Biochemist: The target is an HTH hxlR-type domain-containing protein from a Thermoprotei archaeon: MGRRIRVVCPYCKQAFYVDVPLERRKGAGAHYAKQIKKLSPLHEEILQLLAEYGPCTKRRLGGLLAQRGRRISGNSLSGRLSELLGMGLVKCYRTEVREVDPETKKFRFVKKPVWELTEKGVEYILFKLGIDPL

The starting nanobody, numbered sequentially along its chain: EVQLVESGGGLVQAGGSLRLSCAASGSIFRFLLVGWYRQAPGKQRVVVASILGNGYILYSNSVKGRFTISRDNAKNTVYLQMNSLKPEDTAVYYCWLIDPSGRQYWGQGTQVTVSS

A model of the two together, with the target as the first chain:
């Protein structure tokens, strides 16, 4: 027997129950959420942005946060990312990103650090959305 | 203020295929998660497949290997390719979306009937 999740239809306002298989008890989304009890609203916003956009440079994350009305210093953003890295919710790696070369005005690829959700980070976001994948 | 319109349902013989489409209307198409639920007669609505904004895909065990979810951002459209259909797949299929603010949107549903 699966786990039931209550869903409300936005059009007719009827509540429906959705069965999710319980054989995924080791699928641990609720377990991760219980263990990660110290996430601040800013940590949550960063994780959500990475869930929306995929891999982002720190600069892009800062810009996206600013569009949502949250201005923070680069040092503060670096600190929050380091904390999420230490919790295993994000990873950082260098990859080529496209930019305009200021001298030639042509596109070029430049290697820059990008941040991305780990599988644990994805599971956390799915848990917060009320979806247990396992 | 997102409106979701499903299409592509119908009657098909067991072992056949169908492709469902979900077109999203409104402003720029952005989502935390979009996917498909289904509701068989007399049963509760259950998740079939979903895709996160970052591209992560989740399938229910009952459809894994047979169904494929995909998206075309240029057309604001999500697809569900359903192969190797079984009578147990008979249901109304609903497109469903969670936007960045956490609001949920549902389509009106499209009927899929799989005959023996």
């Amino acid at each position: 027997m699966g786990r039931r999740i209550r869903v409300v239809c936005p059009y007719c306002k009827q509540a429906f129950y959705v069965d999710v298989p319980l054989e995924r008890r080791k699928g641990a989304g609720a377990h991760y959420a219980k263990q990660i009890k110290k996430l601040s609203p800013l940590h949550e916003e960063i994780l959500q942005l990475l869930a929306e956009y995929g891999p982002c440079t720190k600069r892009r994350l800062g810009g996206l946060l600013a569009q949502r009305g949250r201005r923070i210093s680069g040092n503060s953003l670096s600190g929050r990312l380091s904390e999420l890295l230490g919790m295993g919710l994000v990873k950082c790696y260098r990859t080529e990103v496209r930019e305009v070369d200021p001298e030639t005005k042509k596109f070029r690829f430049v290697k820059k650090p990008v941040w991305e959700l780990t599988e644990k980070g994805v599971e956390y976001i799915l848990f917060k959305l009320g979806i247990d994948p396992l | 203020e997102v409106q979701l319109v499903e299409s592509g349902g119908g009657l098909v013989q067991a072992g056949g295929s169908l492709r469902l489409s979900c077109a999203a209307s409104g402003s720029i198409f952005r989502f935390l998660l979009v996917g498909w639920y289904r509701q068989a007669p007399g049963k509760q609505r259950v998740v079939v497949a979903s895709i996160l904004g970052n591209g992560y895909i989740l399938y229910s065990n009952s459809v894994k290997g047979r169904f494929t979810i995909s998206r075309d951002n240029a057309k604001n459209t999500v697809y569900l390719q359903m192969n190797s259909l079984k009578p147990e797949d008979t249901a109304v299929y609903y497109c469903w979306l969670i936007d960045p603010s956490g609001r949920q949107y549902w389509g009106q549903g499209t009927q899929v009937t799989v005959s023996s």

Structural biologist: All structures and binding changes here are computed predictions, not measurements.

Biochemist: In the binder's CDR2, G53 and N54 both hydrogen-bond backbone to backbone with target A51. Tighter or looser binding after G53K and N54Y?

Structural biologist: Looser, as predicted. K53 touches target E52 and Y54 lies along target A51 and Y53 through P55, but the pose shifts and those backbone bonds disappear. The added packing apparently cannot replace them.

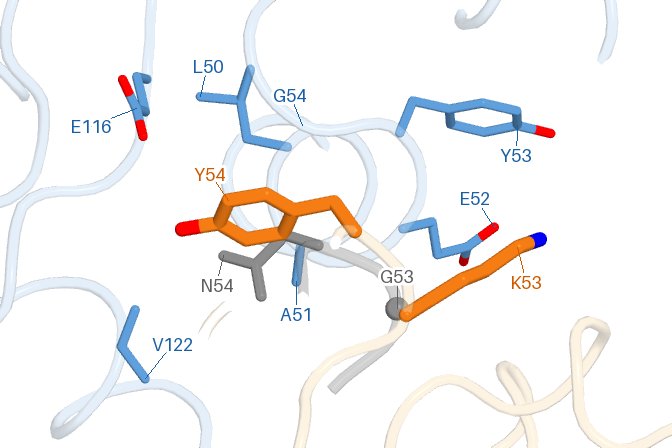
G53K and N54Y near target A51, E52 and Y53, with old side chains gray, new ones orange and target residues blue. Only one of the repeated predictions is pictured each time, with dashes for its possible hydrogen bonds; the text follows the consensus of the predictions, so the two can differ.

Biochemist: Binder L32 packs against target Q48 and L129, Y56 against V122, and L58 grazes P133. Would L32P, Y56F and L58P be a step backward?

Structural biologist: Yes, predicted binding worsens sharply, with no reliable pose. Prolines restrict the backbone and may distort the loops, though no swap is isolated.

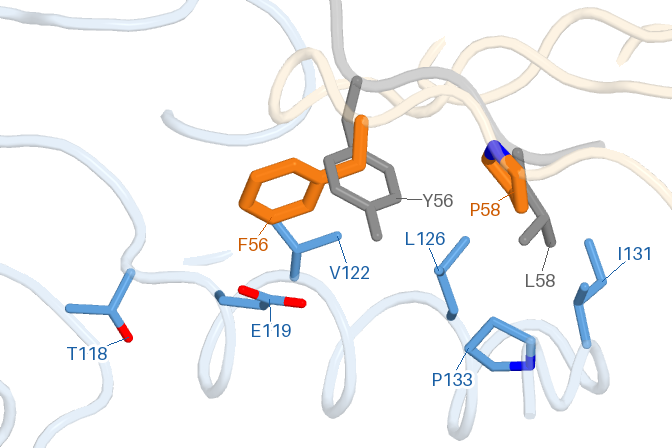
Y56F and L58P, overlaid on the earlier pose, near target V122 and P133.

Biochemist: Good or bad for binding: L52H with L58F? Binder L52 rests on target L126, while L58 skims P133.

Structural biologist: Very bad, computationally, and the complex becomes uncertain. A polar histidine may suit that greasy surface poorly, but the bulkier phenylalanine could also contribute.

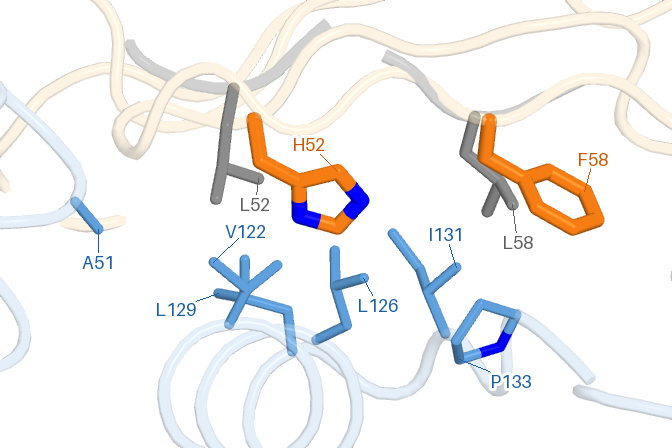
L52H and L58F, overlaid on the earlier pose, near target L126 and P133.

Biochemist: In CDR3, I98 leans on target L129 and Q104 has no steady partner. Tighter or looser after I98F and Q104N?

Structural biologist: Much looser in the prediction, without a dependable placement. Perhaps the ring crowds L129, though I cannot separate the swaps.

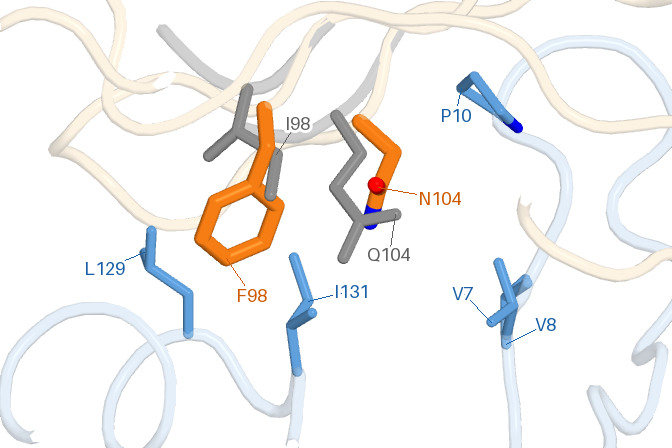
I98F and Q104N, overlaid on the earlier pose, near target L129 and I131.

Biochemist: Binder N54 packs on target A51 besides bonding to its backbone. Would N54K alone set us back?

Structural biologist: Yes, modelled binding falls a long way, and no convincing pose emerges. This tight turn may accommodate a long, charged side chain poorly.

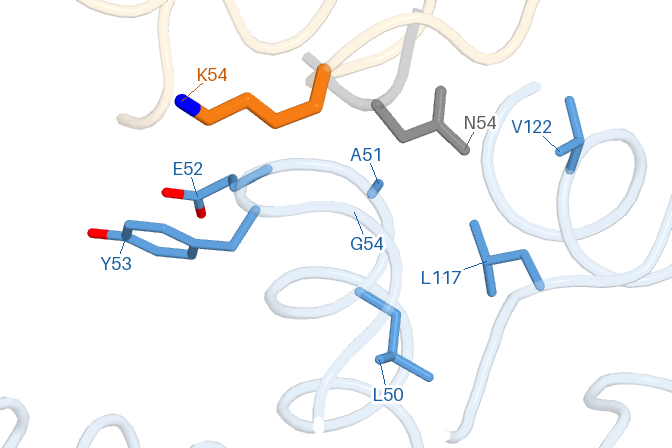
N54K near target A51, E52 and Y53.

Biochemist: Binder L32 touches target Q48 and L129, I98 touches L129, and G102 holds nothing steadily. Good or bad: L32I, I98V and G102Q?

Structural biologist: Good for predicted binding, so all three enter the current lead. The pose shifts, I32 keeps the same partners, and V98 only brushes L129. Q102 hydrogen-bonds to target Q48 and packs against L129. That new attachment plausibly helps, but the gain belongs to the trio.

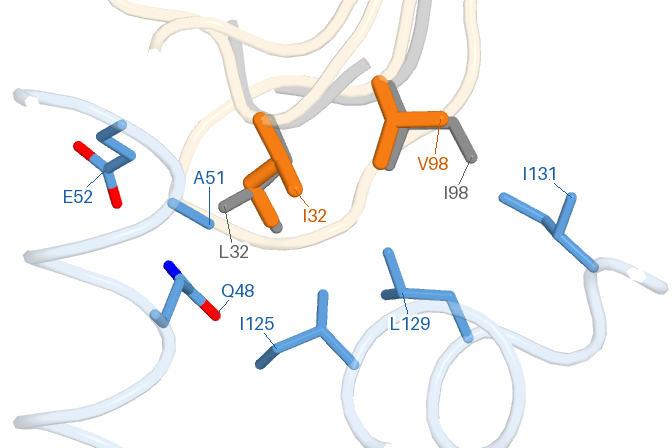
L32I and I98V near target Q48 and L129.

Biochemist: In the current lead, binder L52 sits against target V122. Tighter or looser after L52T?

Structural biologist: Far looser, by prediction, with no trustworthy pose. Threonine is shorter and more polar, so it probably loses leucine's fit against the hydrophobic helix face.

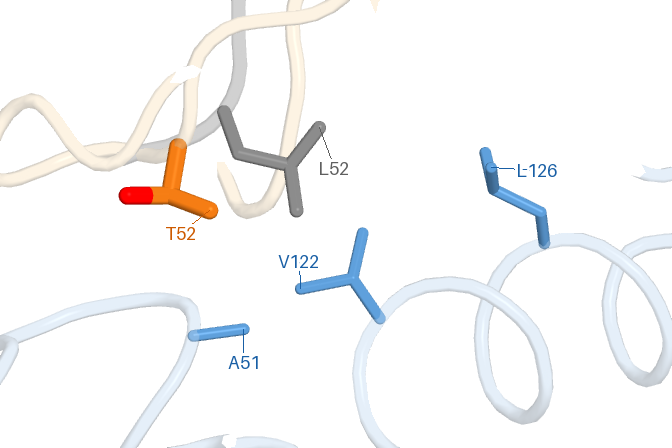
L52T near target A51, V122 and L126.

Biochemist: L33, in CDR1, packs against target I131. Would L33D be a step backward?

Structural biologist: Yes, a large one in predicted binding, and the binder finds no settled position. Burying a carboxylate beside hydrophobic side chains is probably costly.

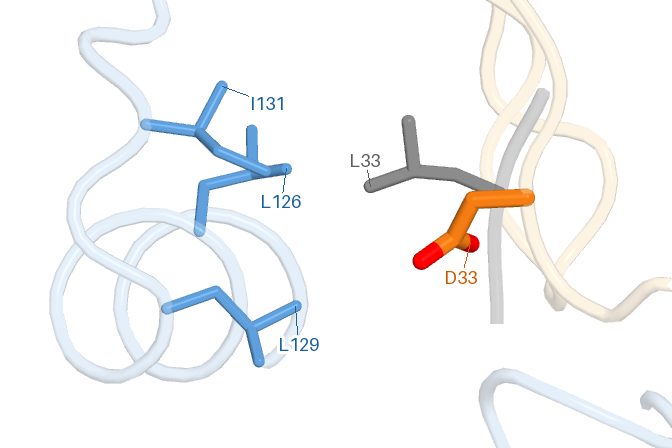
L33D, overlaid on the earlier pose, near target L126, L129 and I131.

Biochemist: Binder G53 makes its backbone hydrogen bond to target A51. Good or bad: G53F?

Structural biologist: Very bad in the model, leaving the pose unresolved. Glycine likely permits a close approach that side chains obstruct, consistent with the earlier lysine variant.

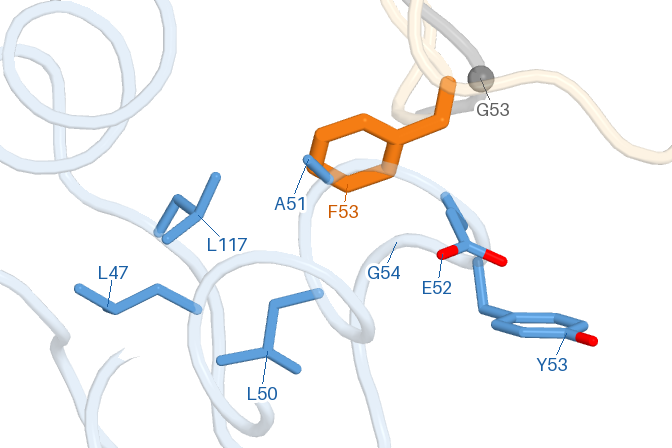
G53F, overlaid on the earlier pose, near target A51, E52 and Y53.

Biochemist: Binder L52 contacts target V122, N54 bonds to A51, and Y59 grazes L134. Tighter or looser after L52I, N54D and Y59F?

Structural biologist: Predicted to be much looser, with no credible complex. The swaps look conservative, yet isoleucine branches differently and aspartate brings charge near the target's backbone carbonyls. Any of the three could be responsible.

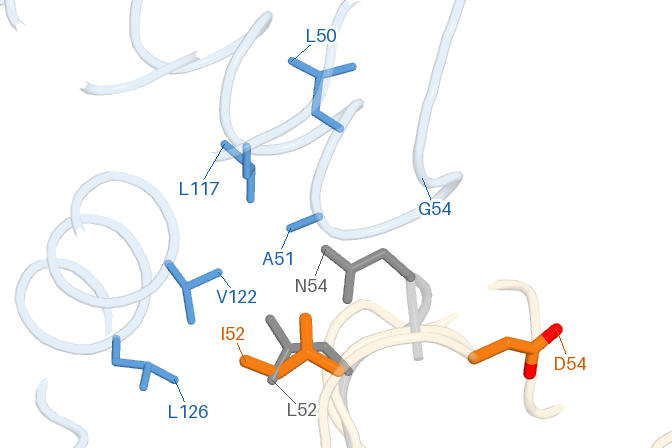
L52I and N54D, overlaid on the earlier pose, near target A51 and V122.

Biochemist: Would N54G be a step backward, given that binder N54 both packs on and bonds to target A51?

Structural biologist: No, a predicted step forward, and it joins the current lead. Binder G54 forms backbone hydrogen bonds with both A51 and E52. Glycine's flexibility probably lets the turn settle against the end of the target's helix.

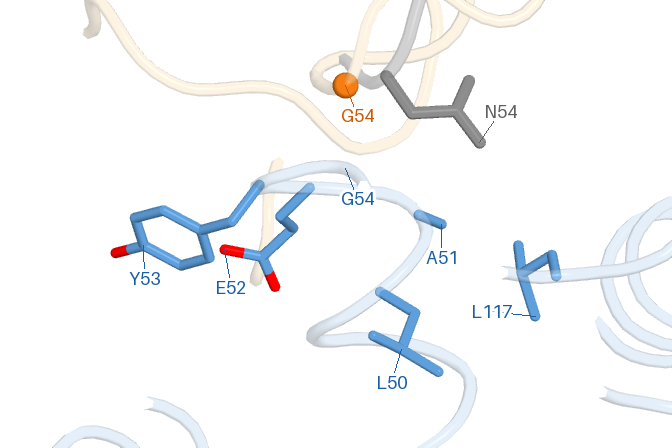
N54G near target A51, E52 and Y53.

Biochemist: Binder L52 now touches target A51 and V122, while binder G54 bonds to A51 and E52. Good or bad: L52M with G54P?

Structural biologist: Very bad, the prediction says. M52 additionally reaches target I125 and L126, and binder Y56 gains a hydrogen bond to E116. But P54 touches target Y53 and G54 without the former backbone bonds, and binder I32 leaves L129. Proline lacks a backbone NH, making it the likelier culprit, although methionine is not cleared.

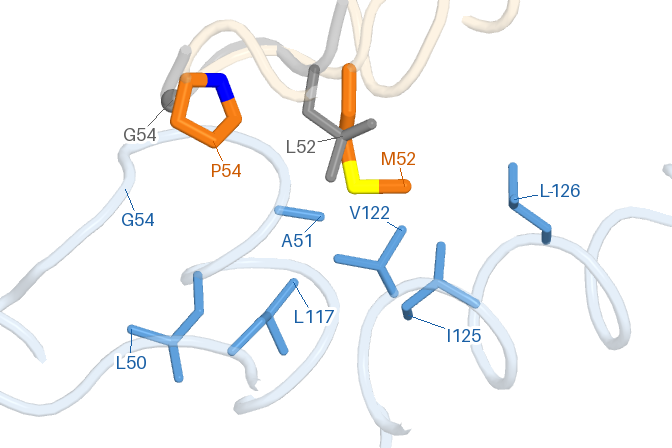
L52M and G54P near target A51, V122, I125 and L126.

Biochemist: Binder L33 now only brushes target L126, L129 and I131, and Y56 rests on V122. Tighter or looser after L33I and Y56R?

Structural biologist: Tighter, as modelled, and both enter the current lead. I33 keeps the same light contacts, while binder L52 loses A51. R56 forms a salt bridge with target E116 and hydrogen-bonds to the L117 backbone. Those polar links are the likelier source of the gain, though the swaps come together.

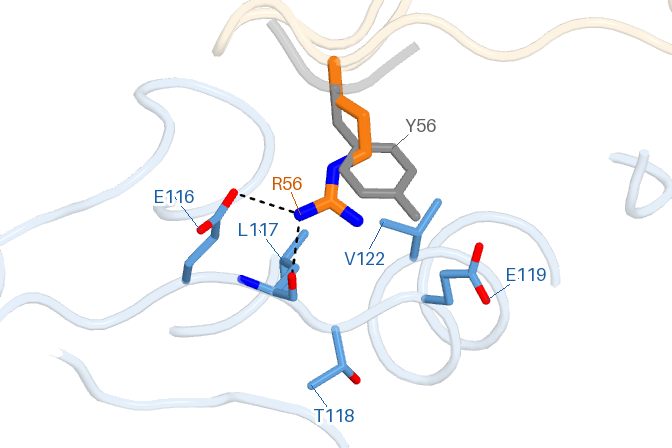
Y56R near target E116, L117 and V122.

Biochemist: R30, in CDR1, packs against and hydrogen-bonds to target Y53. Would R30G be a step backward?

Structural biologist: No, more like standing still in predicted binding, and the current lead keeps R30. G30 has no steady contact, so the arginine's interaction seems to contribute little.

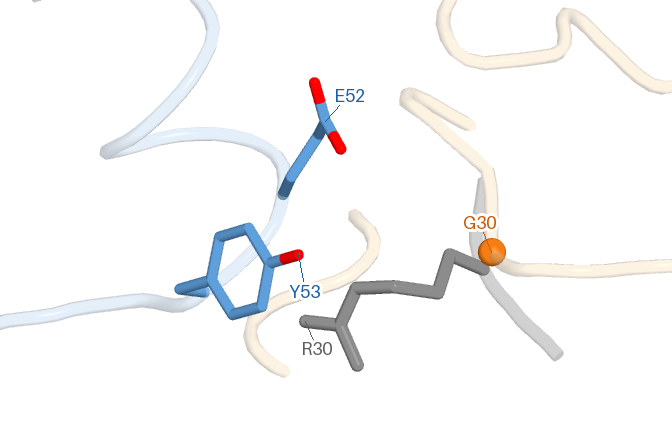
R30G near target E52 and Y53.

Biochemist: Binder R30 meets target Y53, G53 bonds to A51, and R56 engages E116 and L117. Good or bad: R30W, G53L and R56V?

Structural biologist: Very bad for computed binding, with no reliable pose. Leucine may crowd the turn, and valine cannot make a salt bridge, but the blame cannot be divided among the three.

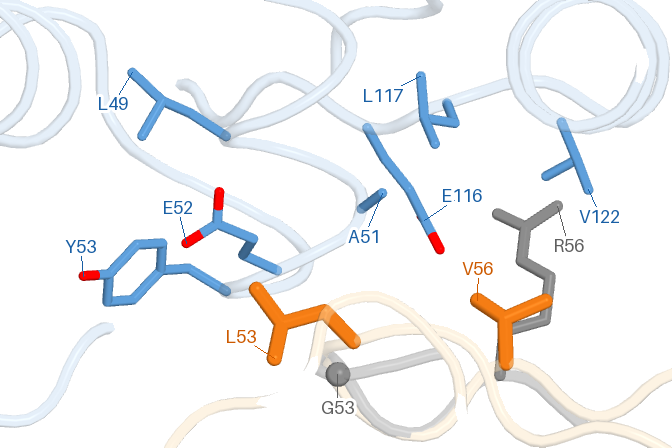
G53L and R56V, overlaid on the earlier pose, near target A51, E116 and L117.

Biochemist: Binder I33 lightly touches target L126, L129 and I131. Tighter or looser after I33F?

Structural biologist: Looser, according to the prediction. F33 packs against target V122, I125, L126 and L129, and binder L52 regains A51. However, I32 loses L129 and R56 loses its salt bridge. The ring seems to gain contacts by displacing useful ones elsewhere.

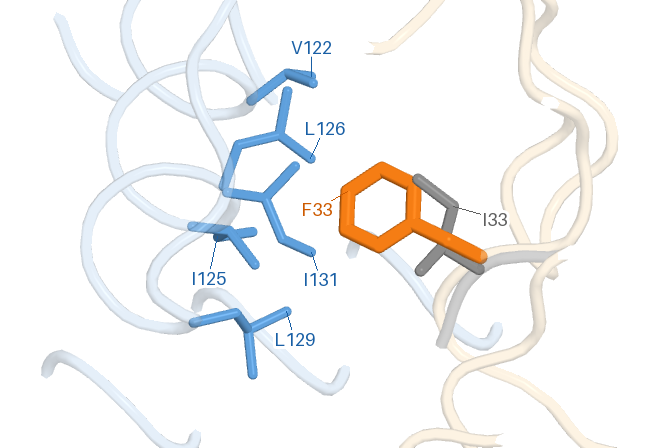
I33F near target V122, I125, L126 and L129.

Biochemist: Which design comes out best overall?

Structural biologist: The one carrying L32I, L33I, N54G, Y56R, I98V and G102Q. It has a confidently modelled interface and is predicted to bind far better than the start: EVQLVESGGGLVQAGGSLRLSCAASGSIFRFIIVGWYRQAPGKQRVVVASILGGGRILYSNSVKGRFTISRDNAKNTVYLQMNSLKPEDTAVYYCWLVDPSQRQYWGQGTQVTVSS

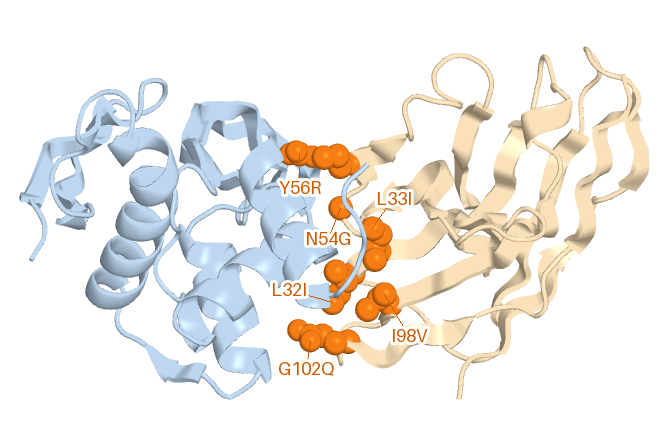
The final complex, with the target pale blue, the binder pale orange and side chains changed from the start as orange spheres.

Biochemist: What does this target want from a binder?

Structural biologist: The predictions favor glycines at binder positions 53 and 54, bringing the CDR2 backbone against target A51 and E52. They also favor hydrophobic cover, mostly of modest size: binder L52 and L58 on target V122, I32 and V98 on L129, W96 on I131, and V47 and L58 on L134, with a medium aliphatic residue at 33.

Polar links complete the favored interface. Binder R56 pairs with target E116, Q102 and the P100 backbone bond to Q48, and Q104 bonds to the L129 backbone. These residues' individual contributions are not isolated, while R30 looks dispensable.

The predictions argue against bulky side chains in the glycine turn, charge or an aromatic ring at 33, and replacing L52. Prolines introduced into CDR1 or CDR2 also fare poorly, though always alongside other swaps. Extra packing is not expected to pay when it costs backbone hydrogen bonds or the salt bridge.